Client: The target is a DUF2195 domain-containing protein from Agrobacterium: MSRCRLGQMLFLLTLGSSSPSFAQTANSGSRNIQAAIMLDEVAAPVLGTAMCRVNEECDVISNAEPRIKLSITLNQQDGELGTMVIECSADCSFVSGRSRVSLQNQRSFEIFDGAERGEIKLVLKPRRKIGDVFLIVR

The starting antibody Fv is: VH: QVQLVQSGAEVKKPGASVKVSCKAFGYISSMLVIHWVRQAPGQGLEWVGWILIDFGLTRYAQKFQGRVTMTRDTSISTAYMELSRLRSDDTAVYYCARAGNSGSGNLDSWGQGTMVTVSS VL: DIQMTQSPSSVSASVGDRVTIACQASQYINTFLNWYQQRPGKAPQLLIYAASSLHSGVPSRFSGSGSGTDFTLTINSLQPEDFATYYCQQSYSKPATFGGGTKLEIK

Predicted starting complex, target first:
């Protein structure tokens, strides 16, 4: 919150003012992330881009129709760039059966219909691949 | 913002191949997806396929599967479409167009078109 | 493939008229319907996306409506530059497909 400015007689003292006008600083942990989600039966890819800061959940794709959200949380550790979460209106998952995956060095990820929920399987049919996620991290 | 500039007109004989280029100019803030759409003289628009430039991934209309190849050169933001075993009914203007970011599948920037004439 | 049927195939109208163009999909496509204008000798240009959203720079006399299978493009108070061919395009399912076009001619 900006604080009130001092009067003109204080111009010497408050050269600062200001207010914290908080300059947005470049953070060495910030990355531009571009993503494409390619659903096998949909005519066009869903695209997104975001400037993501370390340790903050960052929405790279937030698409209403088809409803798909792709979120990334970066970290600073070598060998693990961060984690990625996908949400679909119908359940969807990565190859592990979970909607969450570690980014490490991987930049393409298969997506499947449904999720493994740790419950007794009543269907013998394996989860169907429905698309892919592609990332560019700059 | 983004402008698409295509290579010039081509005249080909049946059985030959043609390769059309599409170069993107301007600020590109997201992945670049280029669609190819053709229009025979006096007729409507027909989708050929698309390429995701950054990864070289492609999707083709079934009609063209086996005859079309889409490639790119990421260093110059250029997409290519090659159509082989040309027939007279491949005579058309070939457009490239950029996919919009909205997820609606719209084509919000179009190249000027490349006339490909296939004649004996 | 989803077939897109446009009607009429051509229409004659005068400057100042109100014109409607219909587009019908063979299957449900939600609102994944785009409209393009093509002037003779030129590339198509996007007019309307997502059935009803006006593309940047398009005059407000253009409007789109519809969902599901039935869609309409309306041009209110036709201007001389509006004489062109109009195409609808579905983007719901692969492959993307276009209507056959509607040629708008000066009466």
């Amino acid at each position: 919150m900006s604080r009130c400015r001092l009067g003109q007689m204080l111009f010497l003292l408050t050269l600062g003012s200001s207010s914290p006008s908080f300059a947005q600083t470049a953070n060495s942990g910030s990355r531009n992330i571009q993503a494409a989600i390619m659903l096998d039966e949909v005519a066009a890819p869903v695209l997104g881009t975001a400037m993501c800061r370390v340790n903050e959940e960052c929405d790279v794709i937030s698409n209403a129709e088809p409803r798909i959200k792709l979120s990334i949380t970066l970290n600073q550790q070598d060998g693990e760039l961060g984690t990625m979460v996908i949400e679909c209106s119908a359940d969807c998952s990565f190859v592990s059966g979970r909607s969450r995956v570690s980014l490490q060095n991987q930049r393409s990820f298969e997506i499947f219909d449904g999720a493994e929920r740790g419950e007794i399987k009543l269907v013998l049919k394996p989860r169907r691949k429905i698309g892919d996620v592609f990332l560019i991290v700059r | 913002q983004v402008q698409l500039v295509q290579s010039g007109a081509e005249v080909k004989k049946p059985g030959a191949s043609v390769k059309v280029s599409c170069k993107a100019f301007g600020y590109i803030s997201s992945m670049l997806v280029i669609h190819w759409v053709r229009q025979a003289p006096g007729q409507g628009l027909e989708w050929v396929g698309w390429i995701l430039i950054d990864f070289g991934l492609t999707r083709y209309a079934q009609k063209f599967q086996g005859r079309v190849t889409m490639t790119r050169d990421t260093s110059i933001s250029t997409a290519y479409m090659e159509l082989s075993r040309l027939r007279s009914d491949d005579t058309a203007v070939y457009y490239c167009a950029r996919a919009g970011n909205s997820g609606s599948g719209n084509l919000d920037s179009w190249g000027q078109g490349t006339m490909v004439t296939v004649s004996s | 493939d989803i077939q897109m049927t446009q009607s009429p195939s051509s229409v004659s109208a005068s400057v100042g008229d109100r014109v409607t163009i219909a587009c019908q999909a063979s299957q449900y496509i939600n609102t994944f319907l785009n409209w393009y204008q093509q002037r003779p000798g030129k590339a198509p240009q996007l007019l309307i996306y997502a059935a009803s959203s006006l593309h940047s720079g398009v005059p407000s006399r253009f409007s789109g409506s519809g969902s599901g299978t039935d869609f309409t493009l309306t041009i209110n108070s036709l201007q001389p530059e509006d004489f062109a061919t109009y195409y609808c395009q579905q983007s719901y399912s692969k492959p993307a497909t276009f209507g056959g076009g509607t040629k708008l001619e000066i009466k």

Where do they meet?

Consultant: Mainly along target strands carrying A36, M38, L47, F134 and I136, and the loop from D40 to P45. Antibody residues take H: or L: for heavy or light chain, numbered sequentially along each; target residues have no prefix. H:M31, H:L52, H:F55 and H:L57 cover the strands, H:W50 reaches the loop, and L:F32 lies against E65 and P66. All structures and effects here are computed predictions, with no binding measurements behind them.

Client: Is the first candidate, H:S29T, an upgrade over the start for binding?

Consultant: No, it's predicted to be a sideways move. The backbone hydrogen bond to T49 stays, and another forms to Q34. Backbone bonds need no particular side chain, which may be why the extra methyl matters little. Serine stays.

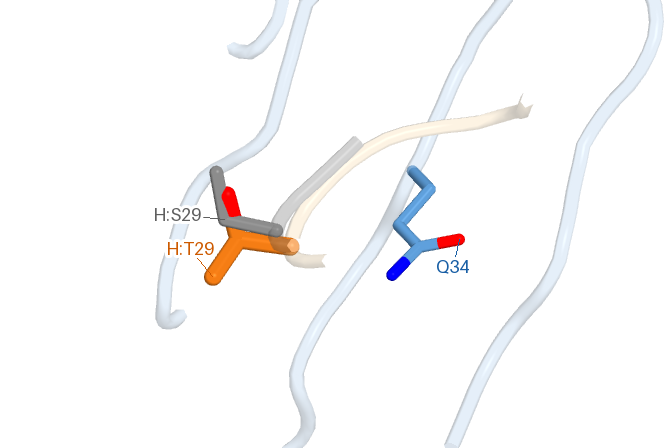
H:S29T near Q34, with the old side chain gray, the new one orange and target residues blue. Dashes in these pictures mark polar contacts in a single prediction; the text goes by what most predictions agree on, which may be fewer bonds.

Client: Gain, loss or no change from H:S30T?

Consultant: No change is predicted. Serine only grazes Q34, whereas threonine rests against T49, and H:L52 picks up F134. The added contact brings no clear benefit, so the start remains the best design so far.

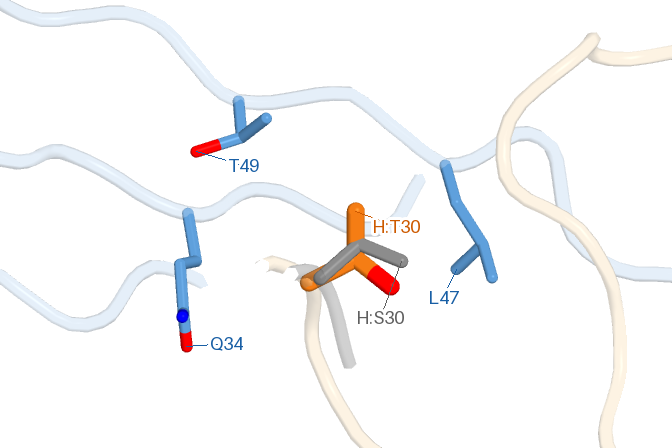
H:S30T with Q34, L47 and T49.

Client: Is the candidate with H:V33Y and H:F55Y a poorer binder?

Consultant: Yes, a far poorer one in the predictions. H:Y33 keeps valine's contact with P45 but loses L47. H:Y55 still covers F134 and I136 and adds hydrogen bonds to the backbone of R107 and L135. Meanwhile H:S29 loses its bond to T49, and H:M31 leaves Q34. Extra bulk may displace the first heavy-chain loop, but neither change can be blamed alone. Both are dropped.

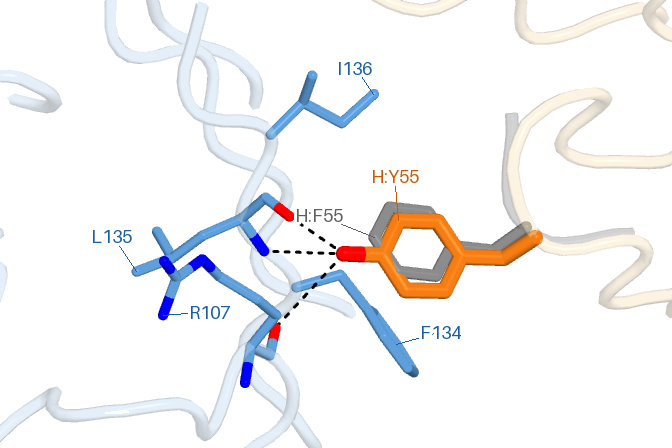
H:F55Y with R107, F134, L135 and I136.

Client: Would L:A96T make a stronger or a weaker candidate?

Consultant: Stronger, the modelling suggests. Alanine and threonine both just brush A43, so local contacts don't explain it. Elsewhere, H:L52 gains F134, H:F55 gains R107 and L:K94 gains E41, so the effect may be indirect. This becomes the best design so far.

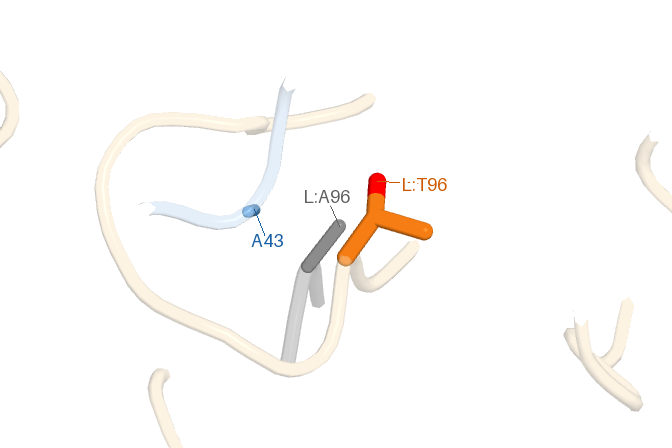
L:A96T beside A43.

Client: How's binding affected by L:Y92V?

Consultant: Negatively, by prediction. Tyrosine only skims E41, V42 and A43, while valine makes a backbone-to-backbone hydrogen bond with A43. However, H:L52 loses F134, H:F55 loses R107, and L:K94 loses its bond to the D40 backbone. The ring may help position its neighbours despite touching little of the target. Tyrosine stays.

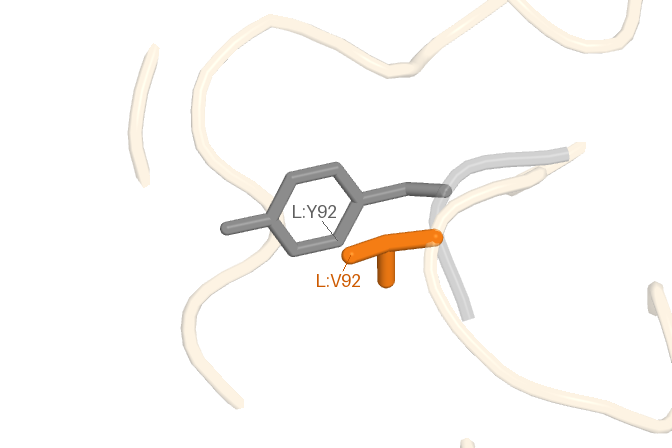
Close-up of L:Y92V, with no target residue near enough to draw.

Client: Is H:L52W an upgrade over the best design so far?

Consultant: No, it's a large predicted downgrade. Leucine nestles against M38 and F134; with tryptophan, the antibody cannot be placed reliably, so there are no new contacts to interpret. The double ring plausibly fits badly in a space suited to leucine, which stays.

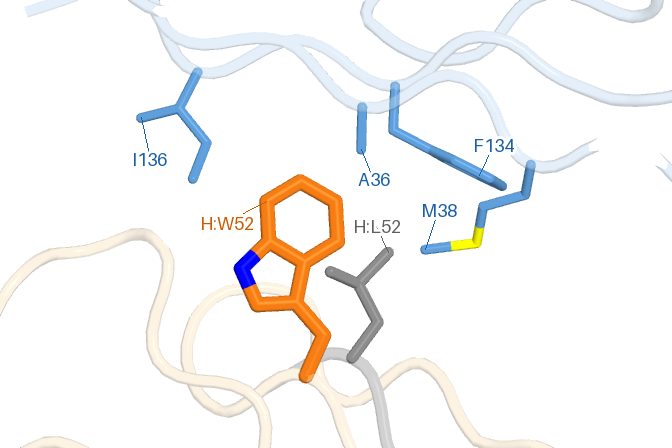
H:L52W with A36, M38, F134 and I136.

Client: Gain, loss or no change from H:M31L?

Consultant: A predicted gain. Methionine spans Q34 to A36 and F134 to I136, while leucine touches Q34 and L47 as the antibody shifts. H:W50 gains P45 and a hydrogen bond to the A43 backbone, and H:L52 reaches L47. In exchange, H:S29 loses its bonds to Q34 and T49, and H:V33 leaves P45. The shorter, branched side chain may allow a better overall fit even though it touches less. The change is carried forward.

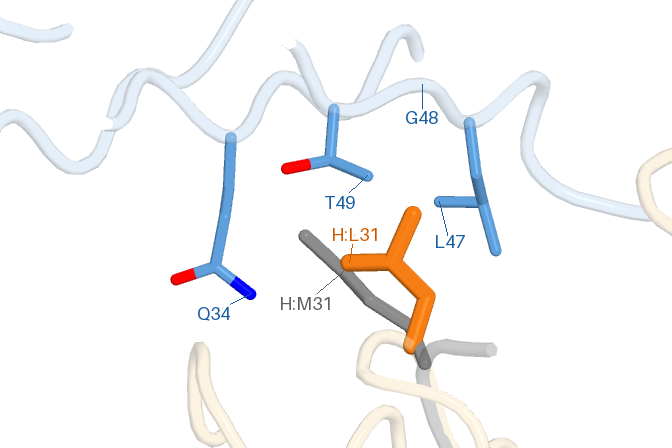
H:M31L with Q34, L47, G48 and T49, the old binder overlaid on the new pose.

Client: Would H:F55L make a stronger or a weaker candidate?

Consultant: Weaker, according to the predictions. In the shifted arrangement, phenylalanine bridges Q34 to A36 and F134 to I136. Leucine holds only F134 and I136, and H:L52 loses L47. Being hydrophobic seems insufficient here without the ring's breadth. Phenylalanine stays.

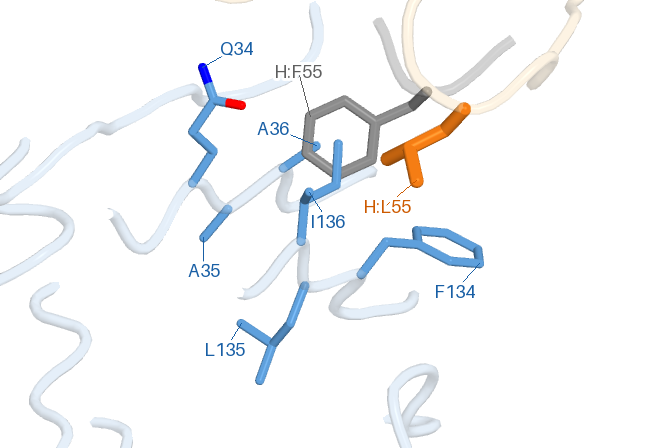
H:F55L with Q34 to A36 and F134 to I136.

Client: How's binding affected by H:W50M together with H:L57W?

Consultant: Positively, as modelled. H:M50 keeps M38 but gives up tryptophan's contact with P45 and its bond to the A43 backbone. H:W57 lies on M38 and F134, as leucine does. The antibody shifts again: H:S29 regains its bonds to Q34 and T49 and H:L31 gains A35, while H:L31 and H:L52 leave L47 and H:F55 leaves Q34. Relocating the large ring may suit the hydrophobic surface around M38, though the credit belongs to the pair. Both join the best design so far.

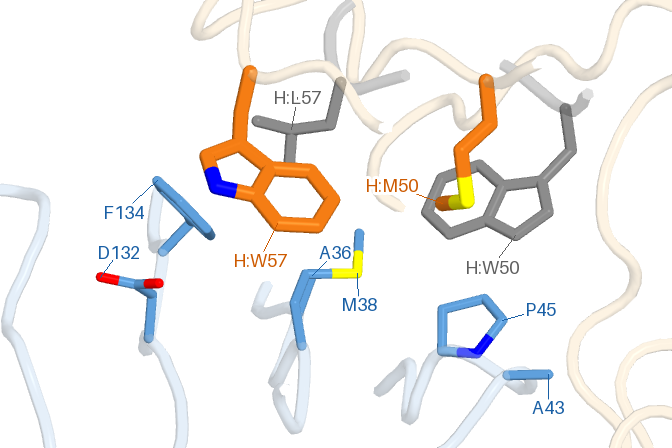
H:W50M and H:L57W with A36, M38, A43, P45, D132 and F134.

Client: Is H:L52M an upgrade?

Consultant: No, it's a steep downgrade in predicted binding. Methionine keeps A36 and M38 but trades F134 for P45. H:S29 loses its bonds to Q34 and T49, and H:L31 swaps A35 for L47. New contacts from H:M50 to P45 and H:F55 to A36 don't compensate. Given the tryptophan result too, leucine's compact, branched shape seems to matter, and it stays.

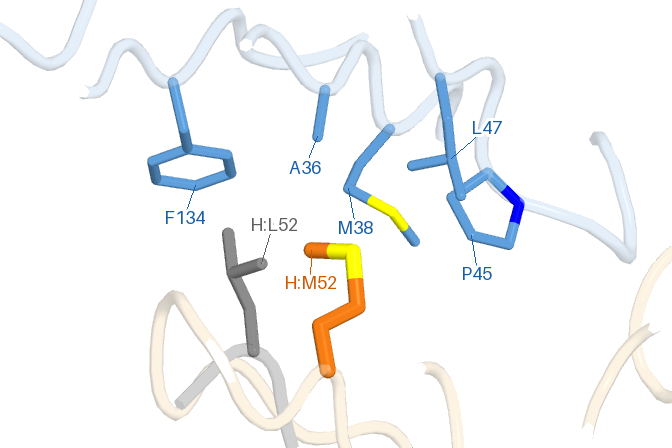
H:L52M with A36, M38, P45, L47 and F134.

Client: Gain, loss or no change from H:F55V?

Consultant: A predicted loss. Phenylalanine now touches R107, F134, L135 and I136; valine reaches only F134. H:L31 and H:L52 also lose F134, and H:S29 loses its bond to T49. Valine is probably too short to cover this patch, so it is dropped.

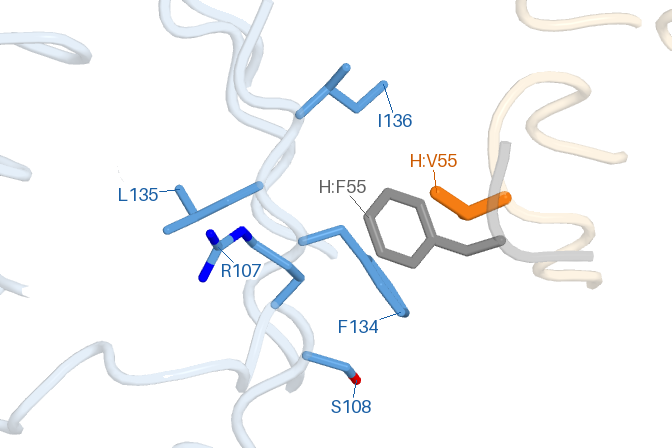
H:F55V with R107, S108 and F134 to I136.

Client: Is the L:K94M candidate a poorer binder than the best design so far?

Consultant: No, it's expected to be equivalent. Methionine keeps the backbone-to-backbone bond with E41 and contact with E41 and A43. It adds V42 but loses D40, including lysine's hydrogen bond to that backbone. H:R59 bonds to the backbone of D40 instead of L39, H:V33 replaces H:M50 against M38, and the salt bridge from H:D54 to R138 goes. These exchanges may cancel out, and the positive charge seems dispensable despite the acidic loop. Lysine stays.

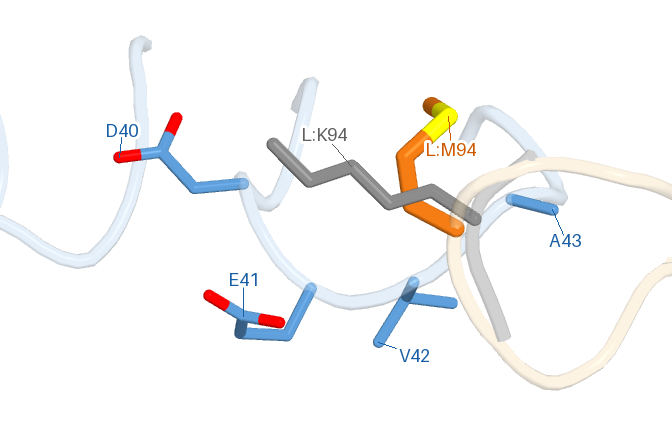
L:K94M with D40, E41, V42 and A43.

Client: Would H:S29T, on this background, make a stronger or a weaker candidate?

Consultant: Neither; it's modelled as equivalent. Both residues bond through their backbone to Q34 and T49, again suggesting that the main chain does the work. Serine stays.

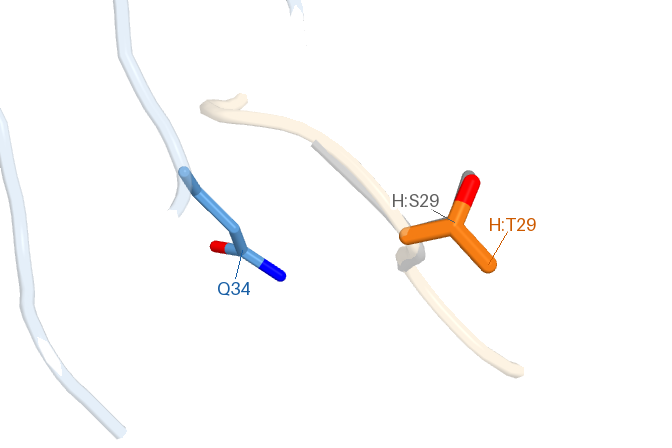
H:S29T beside Q34.

Client: How's binding affected by H:L31Y with L:K94V?

Consultant: Very negatively, in the predictions. H:Y31 keeps Q34 and A35, adds L47 and bonds to the A35 backbone, but loses leucine's contacts with A36, F134 and I136. L:V94 keeps the backbone bond with E41 and gains V42, while losing D40 and A43. H:F55 gains A36, but H:S29 loses its bonds to Q34 and T49, and H:M50 leaves M38. Tyrosine may be too bulky for leucine's place, though valine could contribute too. Neither is kept.

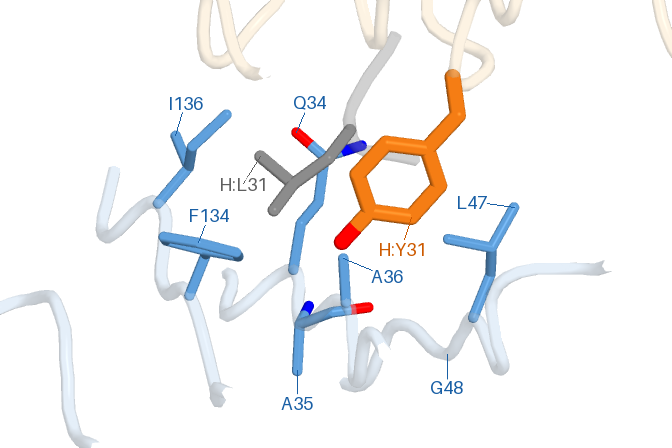
H:L31Y with Q34 to A36, L47, G48, F134 and I136.

Client: Is H:F55L an upgrade with H:M50 and H:W57 in place?

Consultant: No, it's a large predicted downgrade. Leucine retains F134 but loses R107, L135 and I136. H:S29 loses its bond to T49, H:L52 leaves F134, and H:D54 loses its salt bridge to R138. H:V33 and H:M50 gain P45 and H:W57 gains D132, without making up the difference. Again the ring's reach appears important, so phenylalanine stays.

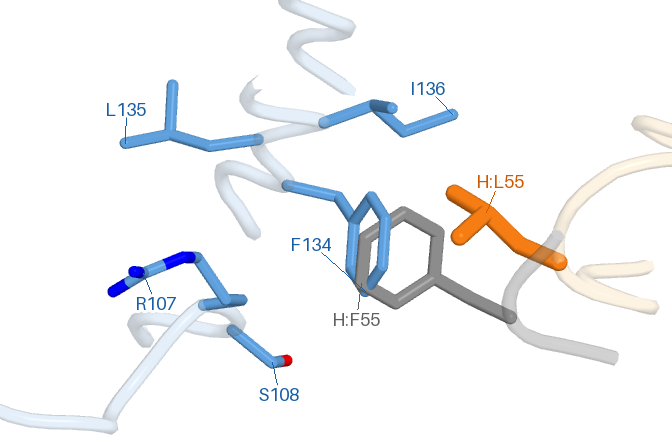
H:F55L with R107, S108 and F134 to I136.

Client: Which design is best overall?

Consultant: The one combining L:A96T, H:M31L, H:W50M and H:L57W. It is predicted to bind far better than the start, and its interface is modelled with confidence. Its sequence is: VH: QVQLVQSGAEVKKPGASVKVSCKAFGYISSLLVIHWVRQAPGQGLEWVGMILIDFGWTRYAQKFQGRVTMTRDTSISTAYMELSRLRSDDTAVYYCARAGNSGSGNLDSWGQGTMVTVSS VL: DIQMTQSPSSVSASVGDRVTIACQASQYINTFLNWYQQRPGKAPQLLIYAASSLHSGVPSRFSGSGSGTDFTLTINSLQPEDFATYYCQQSYSKPTTFGGGTKLEIK

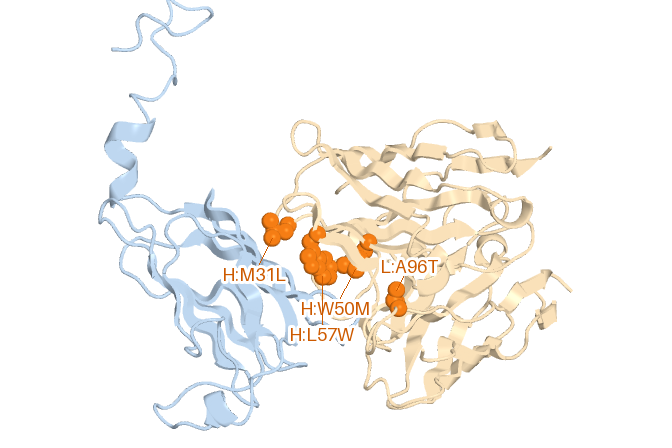
The final complex, with the target pale blue, the binder pale orange and side chains that differ from the start as orange spheres.

Client: What does this target want from a binder?

Consultant: The predictions favor closely fitted hydrophobic side chains over A36, M38, F134 and I136: branched leucines at H:31 and H:52, phenylalanine at H:55, and methionine at H:50 paired with tryptophan at H:57. They also favor L:Y92 and L:T96, perhaps for indirect support.

Polar contacts surround that core. H:D54 pairs with R138, H:R59 bonds to the backbone of L39 and V42, and L:S91, L:Y92 and L:K94 make backbone-to-backbone bonds with A44, A43 and E41, respectively. H:S29 tolerates threonine and L:K94 tolerates methionine, each keeping the bonds made by its own backbone.

The predictions argue against tryptophan or methionine at H:52, smaller aliphatic residues at H:55, and valine at L:92. They also disfavor H:V33Y with H:F55Y, and H:L31Y with L:K94V, where new hydrogen bonds don't appear to repay a disturbed fit.